# Mutations in a nanobody designed against a Planctomycetota protein

The target is an S-adenosyl-L-methionine hydroxide adenosyltransferase C-terminal domain-containing protein from Planctomycetota.

Target sequence: MAHRIEGKVVSISDEGNLVTDIPNEQLMNAPAGEAVTVRCDEHVTHGIFGPDHSEPDFTLIALRGAAGTLELCIVGDSAKIMLGVRVGEKVTVDW

Starting nanobody (VHH), numbered sequentially along the chain: QVQLVESGGGMVQPGGSLRLSCAASGFTFSSGKMSWVRRAPGKGPEWVSDISSDGSRTYYADSVKGRFTISRDNAKNTLYLQMNSLKPEDTALYYCVKLYTDGYHTRVSWGQGTQVTVSS

All structures and binding changes described here are computational predictions, and none has been confirmed by measurement.

Round 1. S53Y, in CDR2, is predicted to be harmful relative to the starting design. Serine hydrogen-bonds to target E42 through both backbone and side chain, whereas tyrosine makes no lasting contact. The ring is probably too large to preserve this close polar fit.

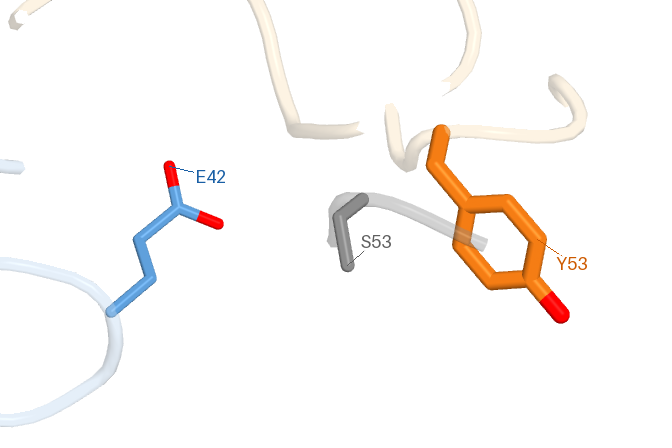
S53Y beside target E42, with the old side chain in gray, the new one in orange and the target in blue. Each close-up shows one of several predicted models, with close polar atoms joined by dashes; a bond that most other predictions lack is treated as absent in the text.

Round 2. R57H, also in CDR2, is expected to give a weaker binder. Arginine forms a salt bridge with target E42, and the histidine cannot be placed reliably. A shorter, mostly neutral side chain is presumably a poorer partner for the carboxylate.

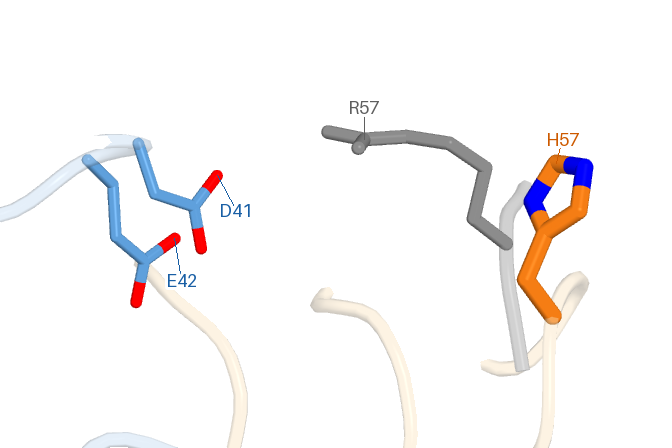
R57H with target D41 and E42.

Round 3. L99V, in CDR3, is predicted to be harmful. Leucine rests against target H43, L60 and L83, and valine loses L60. Binder Y104 and T106 gain contacts with target H43, V44 and H46, but these apparently do not make up for the shorter hydrophobic reach.

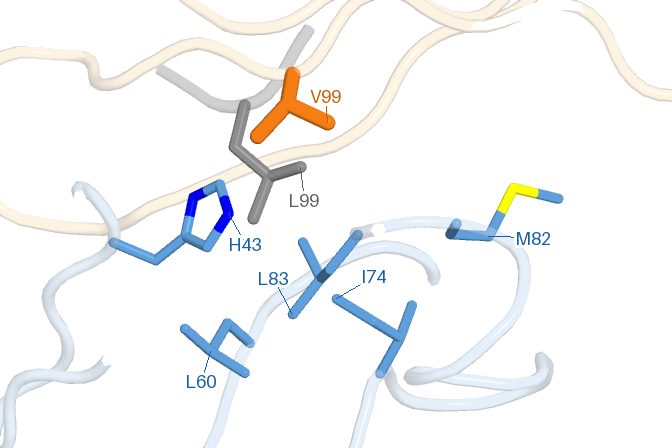
L99V among target H43, L60 and L83.

Round 4. G32K, in CDR1, is expected to give a much weaker binder. Glycine only grazes target E42, and lysine has no well-defined position despite the nearby negative charge. The loop may need glycine's small size or flexibility, though the contacts do not establish this.

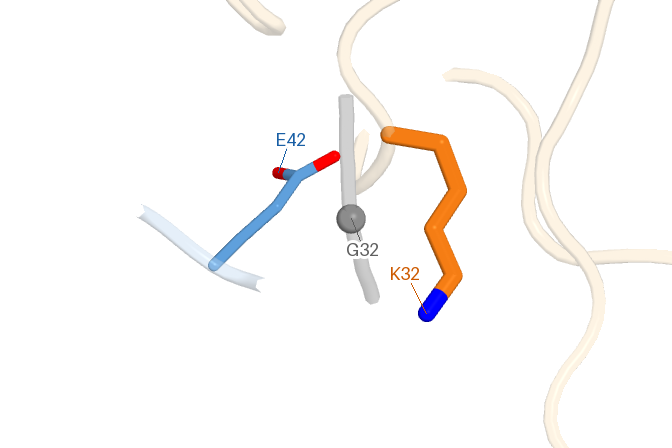
G32K near target E42.

Round 5. The CDR3 mutation V108T is predicted to be harmful. Valine makes a main-chain hydrogen bond with target F58 and lies against F58 and I74, while the placement of threonine is uncertain. Since the two are similar in shape, the likely cost is a hydroxyl in nonpolar surroundings.

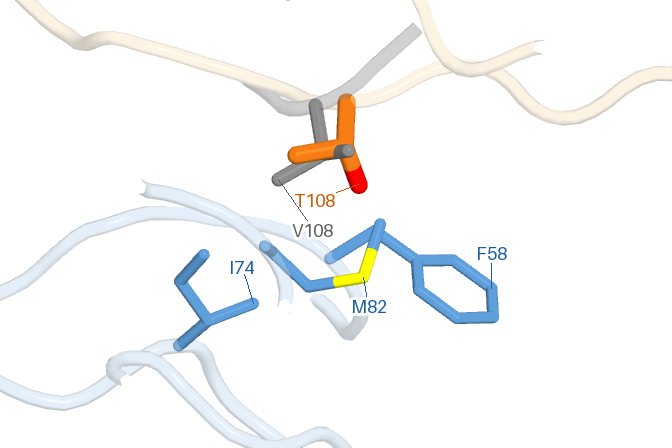
V108T with target F58, I74 and M82.

Round 6. S52H, in CDR2, is predicted to be helpful. Serine scarcely reaches target E42, whereas histidine hydrogen-bonds to target D41 and sits against both acidic residues. This fuller contact seems to outweigh the loss of packing between binder H105 and target T59. The S52H design becomes the current lead.

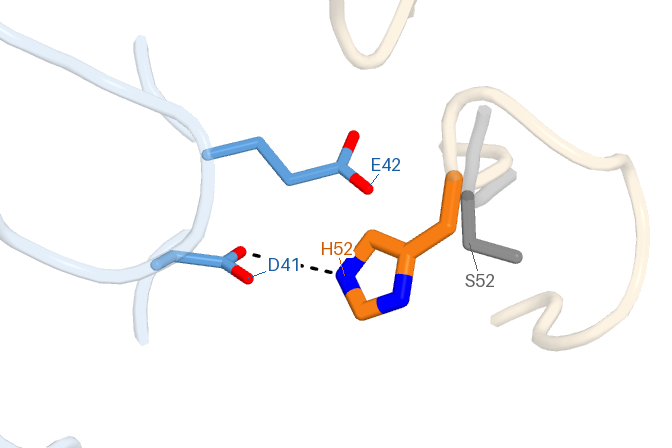
S52H with target D41 and E42.

Round 7. H52N is expected to give a much weaker binder than the current lead. Asparagine keeps none of the histidine's contacts with target D41 and E42. Binder S53 also loses a hydrogen bond to target E42, and binder W47 its contact with target G84, suggesting a disturbance beyond the mutated site.

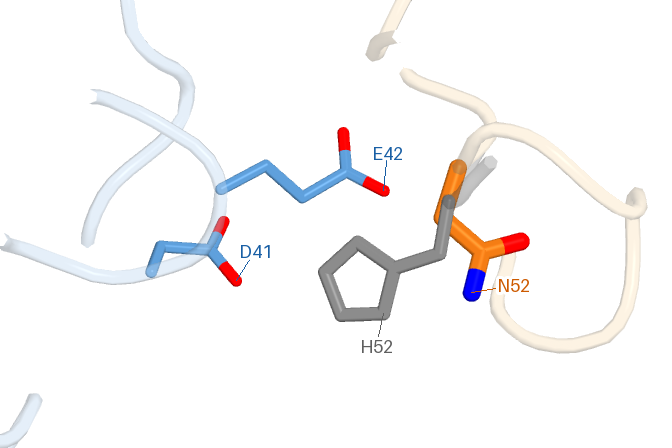
H52N with target D41 and E42.

Round 8. R107F, in CDR3, is predicted to be harmless but no improvement, and is not kept. Arginine skims target residues P56 to T59, while phenylalanine settles on T59. Binder H105 gains contacts with target E55, P56 and T59, and binder Y104 loses target H46, so the changes may offset each other.

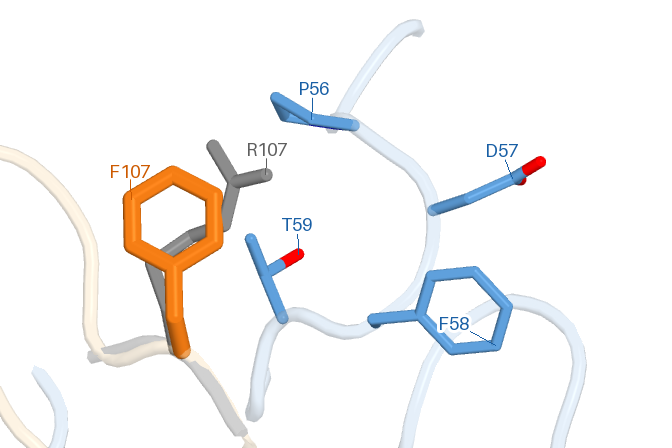
R107F along target P56, D57, F58 and T59.

Round 9. H52R is predicted to be harmful. Arginine forms salt bridges with target D41 and E42 but gives up the histidine's packing against D41. The fit of the ring appears to matter more here than complementary charge.

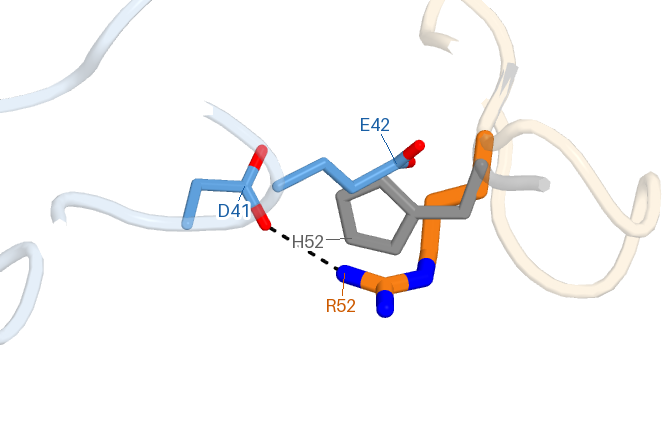
H52R with target D41 and E42.

Round 10. With K33R, in CDR1, the design is expected to be a much weaker binder. Arginine retains the salt bridge to target D41, packing against H43 and hydrogen bonds to E42 and G84. It loses the lysine's packing against target D41 and E42 and its bond to the L83 backbone, while binder Y104 leaves target H46. The bulkier guanidinium group probably fits this site poorly.

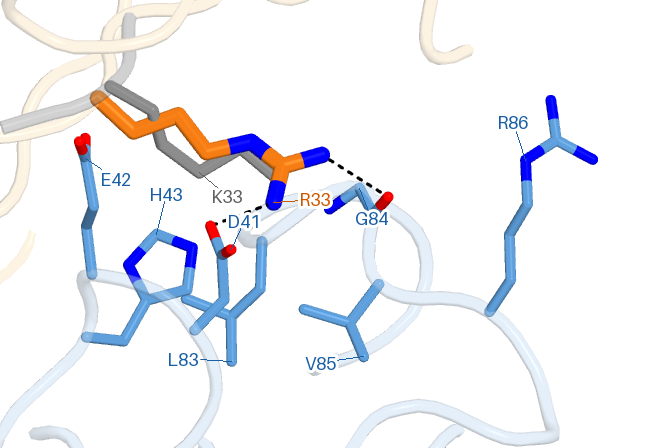
K33R among target D41, E42, H43, L83 and G84.

Round 11. K33S is predicted to be harmful. Serine offers only a hydrogen bond to target E42, in place of a network spanning target D41 to H43, L83 and G84. Binder W110 also loses target F58, although binder V108 gains target M82. Together with K33R, this suggests that the site needs both the charge and the shape of lysine.

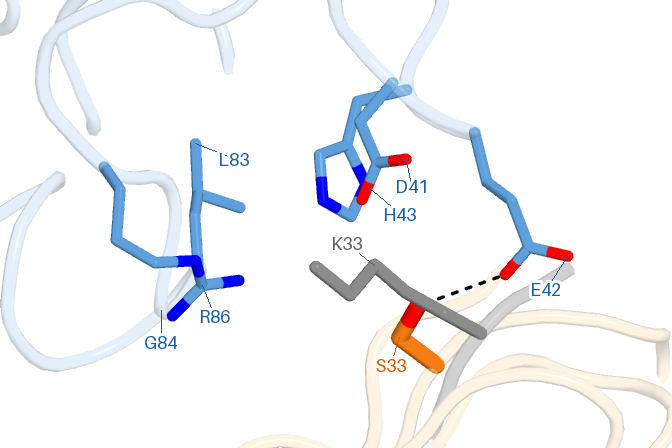
K33S among target D41, E42, H43, L83 and G84.

Round 12. H105R, in CDR3, is expected to give a stronger binder. In the current lead, histidine only brushes target E55, whereas arginine forms salt bridges with both E34 and E55. Its length and stable positive charge plausibly let it span the two carboxylates. The current lead becomes S52H+H105R.

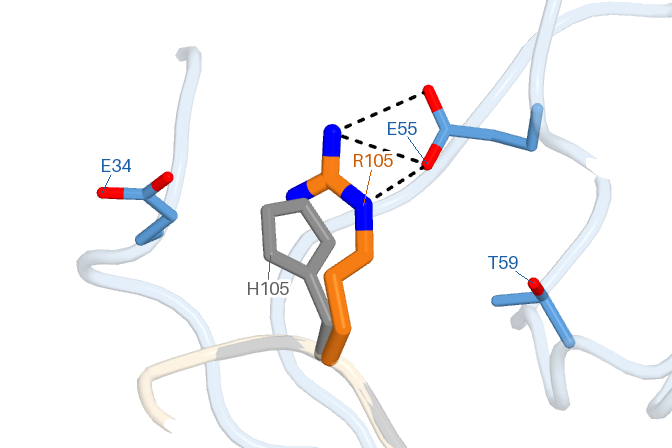
H105R with target E34, E55 and T59.

Round 13. V97Y, at the base of CDR3, is predicted to be harmful. Tyrosine keeps the valine's contact with target M82 and adds hydrogen bonds to the I81 and M82 backbone. However, binder V37 loses target I81 and binder L99 loses target H43, so the ring may push neighboring surfaces apart.

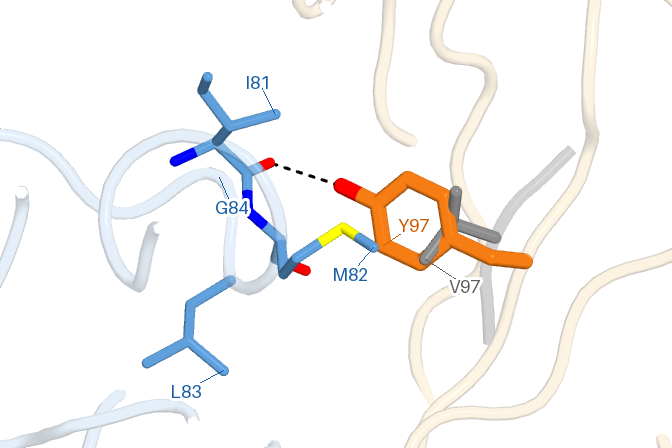
V97Y with target I81, M82, L83 and G84.

Round 14. Y59L, in CDR2, is predicted to be harmless, with no gain to carry forward. Tyrosine lies against target R86, while leucine has no persistent partner. The salt bridge from binder D50 to target R86 and the hydrogen bond from binder R107 to target T59 also disappear. The contacts do not explain why these losses are tolerated.

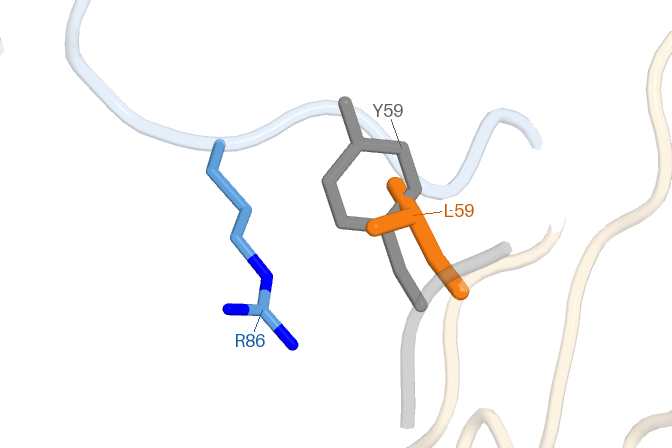
Y59L beside target R86.

Round 15. V97F is expected to give a weaker binder. Like valine, phenylalanine contacts target M82, but binder V37 again loses target I81, and binder D50 loses its salt bridge to target R86. Both aromatic replacements disturb the same framework contact, which points to bulk as the problem.

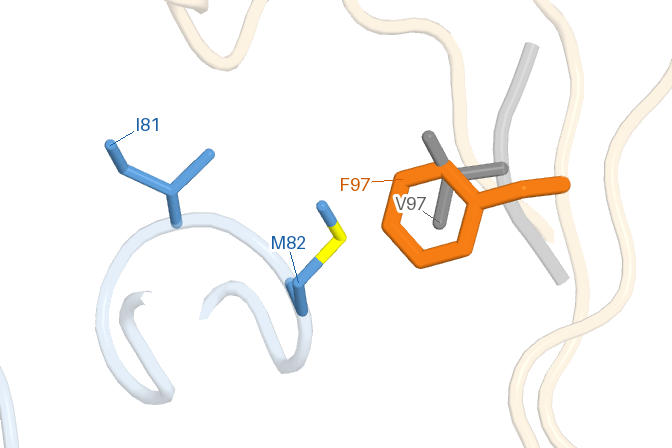
V97F with target I81 and M82.

Round 16. Y59F is predicted to be harmless and leaves the current lead in place. Phenylalanine lies against target R86 just as tyrosine does, so the hydroxyl seems dispensable. Given the result for leucine, even the ring may contribute little.

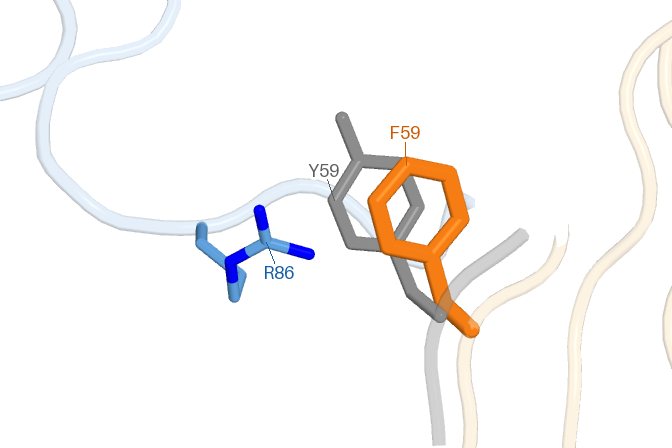
Y59F beside target R86.

Round 17. H52N, now made in the presence of R105, is expected to bind about as well as the current lead and is not kept. Asparagine loses the histidine's hold on target D41 and only grazes E42. Binder R57 gains a salt bridge to target D41 and binder D50 a contact with target G84, which may compensate, although binder K33 and R107 lose some contact. The contrast with round 7 suggests that this mutation's effect depends on the rest of the design.

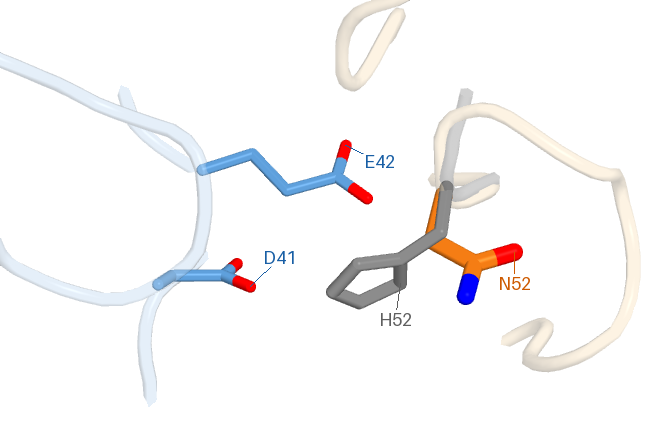
H52N beside target D41 and E42.

Round 18. S35I, in CDR1, is predicted to be helpful. Serine makes only marginal contact with target M82, whereas isoleucine packs against target L83. The added hydrophobic contact seems to outweigh a lost hydrogen bond between binder K33 and the target L83 backbone. The current lead becomes S35I+S52H+H105R.

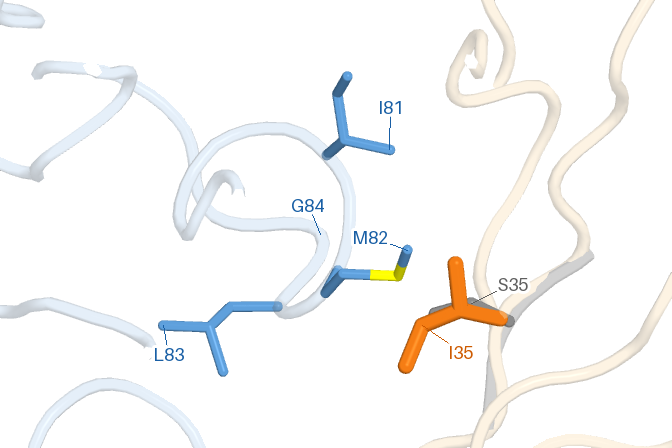
S35I with target I81, M82, L83 and G84.

Round 19. D50N, in CDR2, is expected to give a much weaker binder. Aspartate contacts target G84 and forms a salt bridge with R86, while asparagine merely skims L83 and G84. Binder K33 also rearranges, trading packing against target D41 and a hydrogen bond to G84 for bonds to H43 and L83. Because the salt bridge disappears without penalty in round 14, the acid may matter partly by positioning K33.

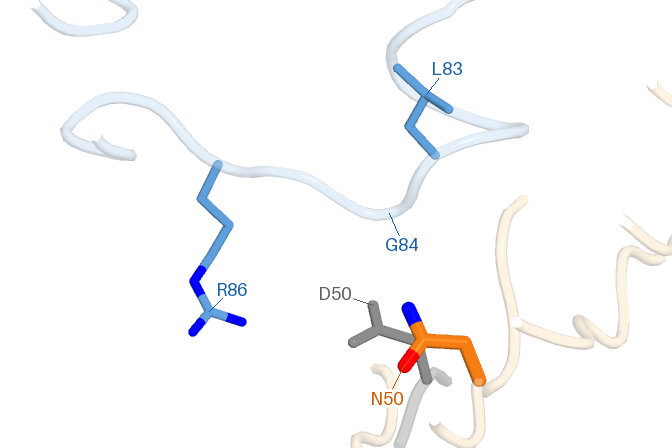
D50N with target L83, G84 and R86.

The best design overall is S35I+S52H+H105R. It is expected to be a much stronger binder than the starting nanobody, and its interface is modelled with confidence.

Final sequence: QVQLVESGGGMVQPGGSLRLSCAASGFTFSSGKMIWVRRAPGKGPEWVSDIHSDGSRTYYADSVKGRFTISRDNAKNTLYLQMNSLKPEDTALYYCVKLYTDGYRTRVSWGQGTQVTVSS

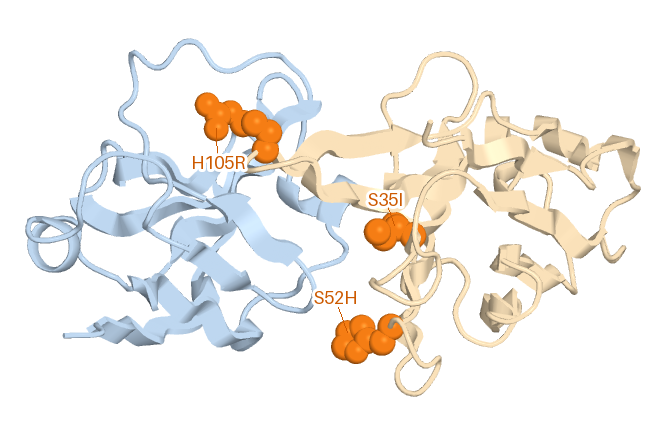
The final complex, with the target in pale blue, the binder in pale orange and the side chains changed by S35I+S52H+H105R as orange spheres.

The predictions favor a binder that meets the target's two acidic patches with side chains of the appropriate shape. At target D41 and E42, they favor lysine at binder position 33, histidine at 52 and a small hydrogen-bonding serine at 53, with G32 and R57 retained. At target E34 and E55, they favor the long, positive arginine at 105. Binder position 50, facing target G84 and R86, is best left as aspartate.

The nonpolar surfaces favor aliphatic side chains of matched size. Binder I35, V97 and L99 cover target M82, L83 and L60, and binder V108 covers target F58 and I74. Framework V37, P45 and W47 surround target I81, and binder T106 bonds to the target backbone, though none of these four is tested by mutation. Binder positions 59 and 107 tolerate the replacements tried.

The predictions disfavor aromatic rings at binder positions 53 and 97, a shorter side chain at 99, a polar one at 108 and removal of the charge at 50. They also caution against relying on charge alone: lysine at 32 and arginine at 33 or 52 all lie near acidic target residues, yet each is predicted to weaken binding.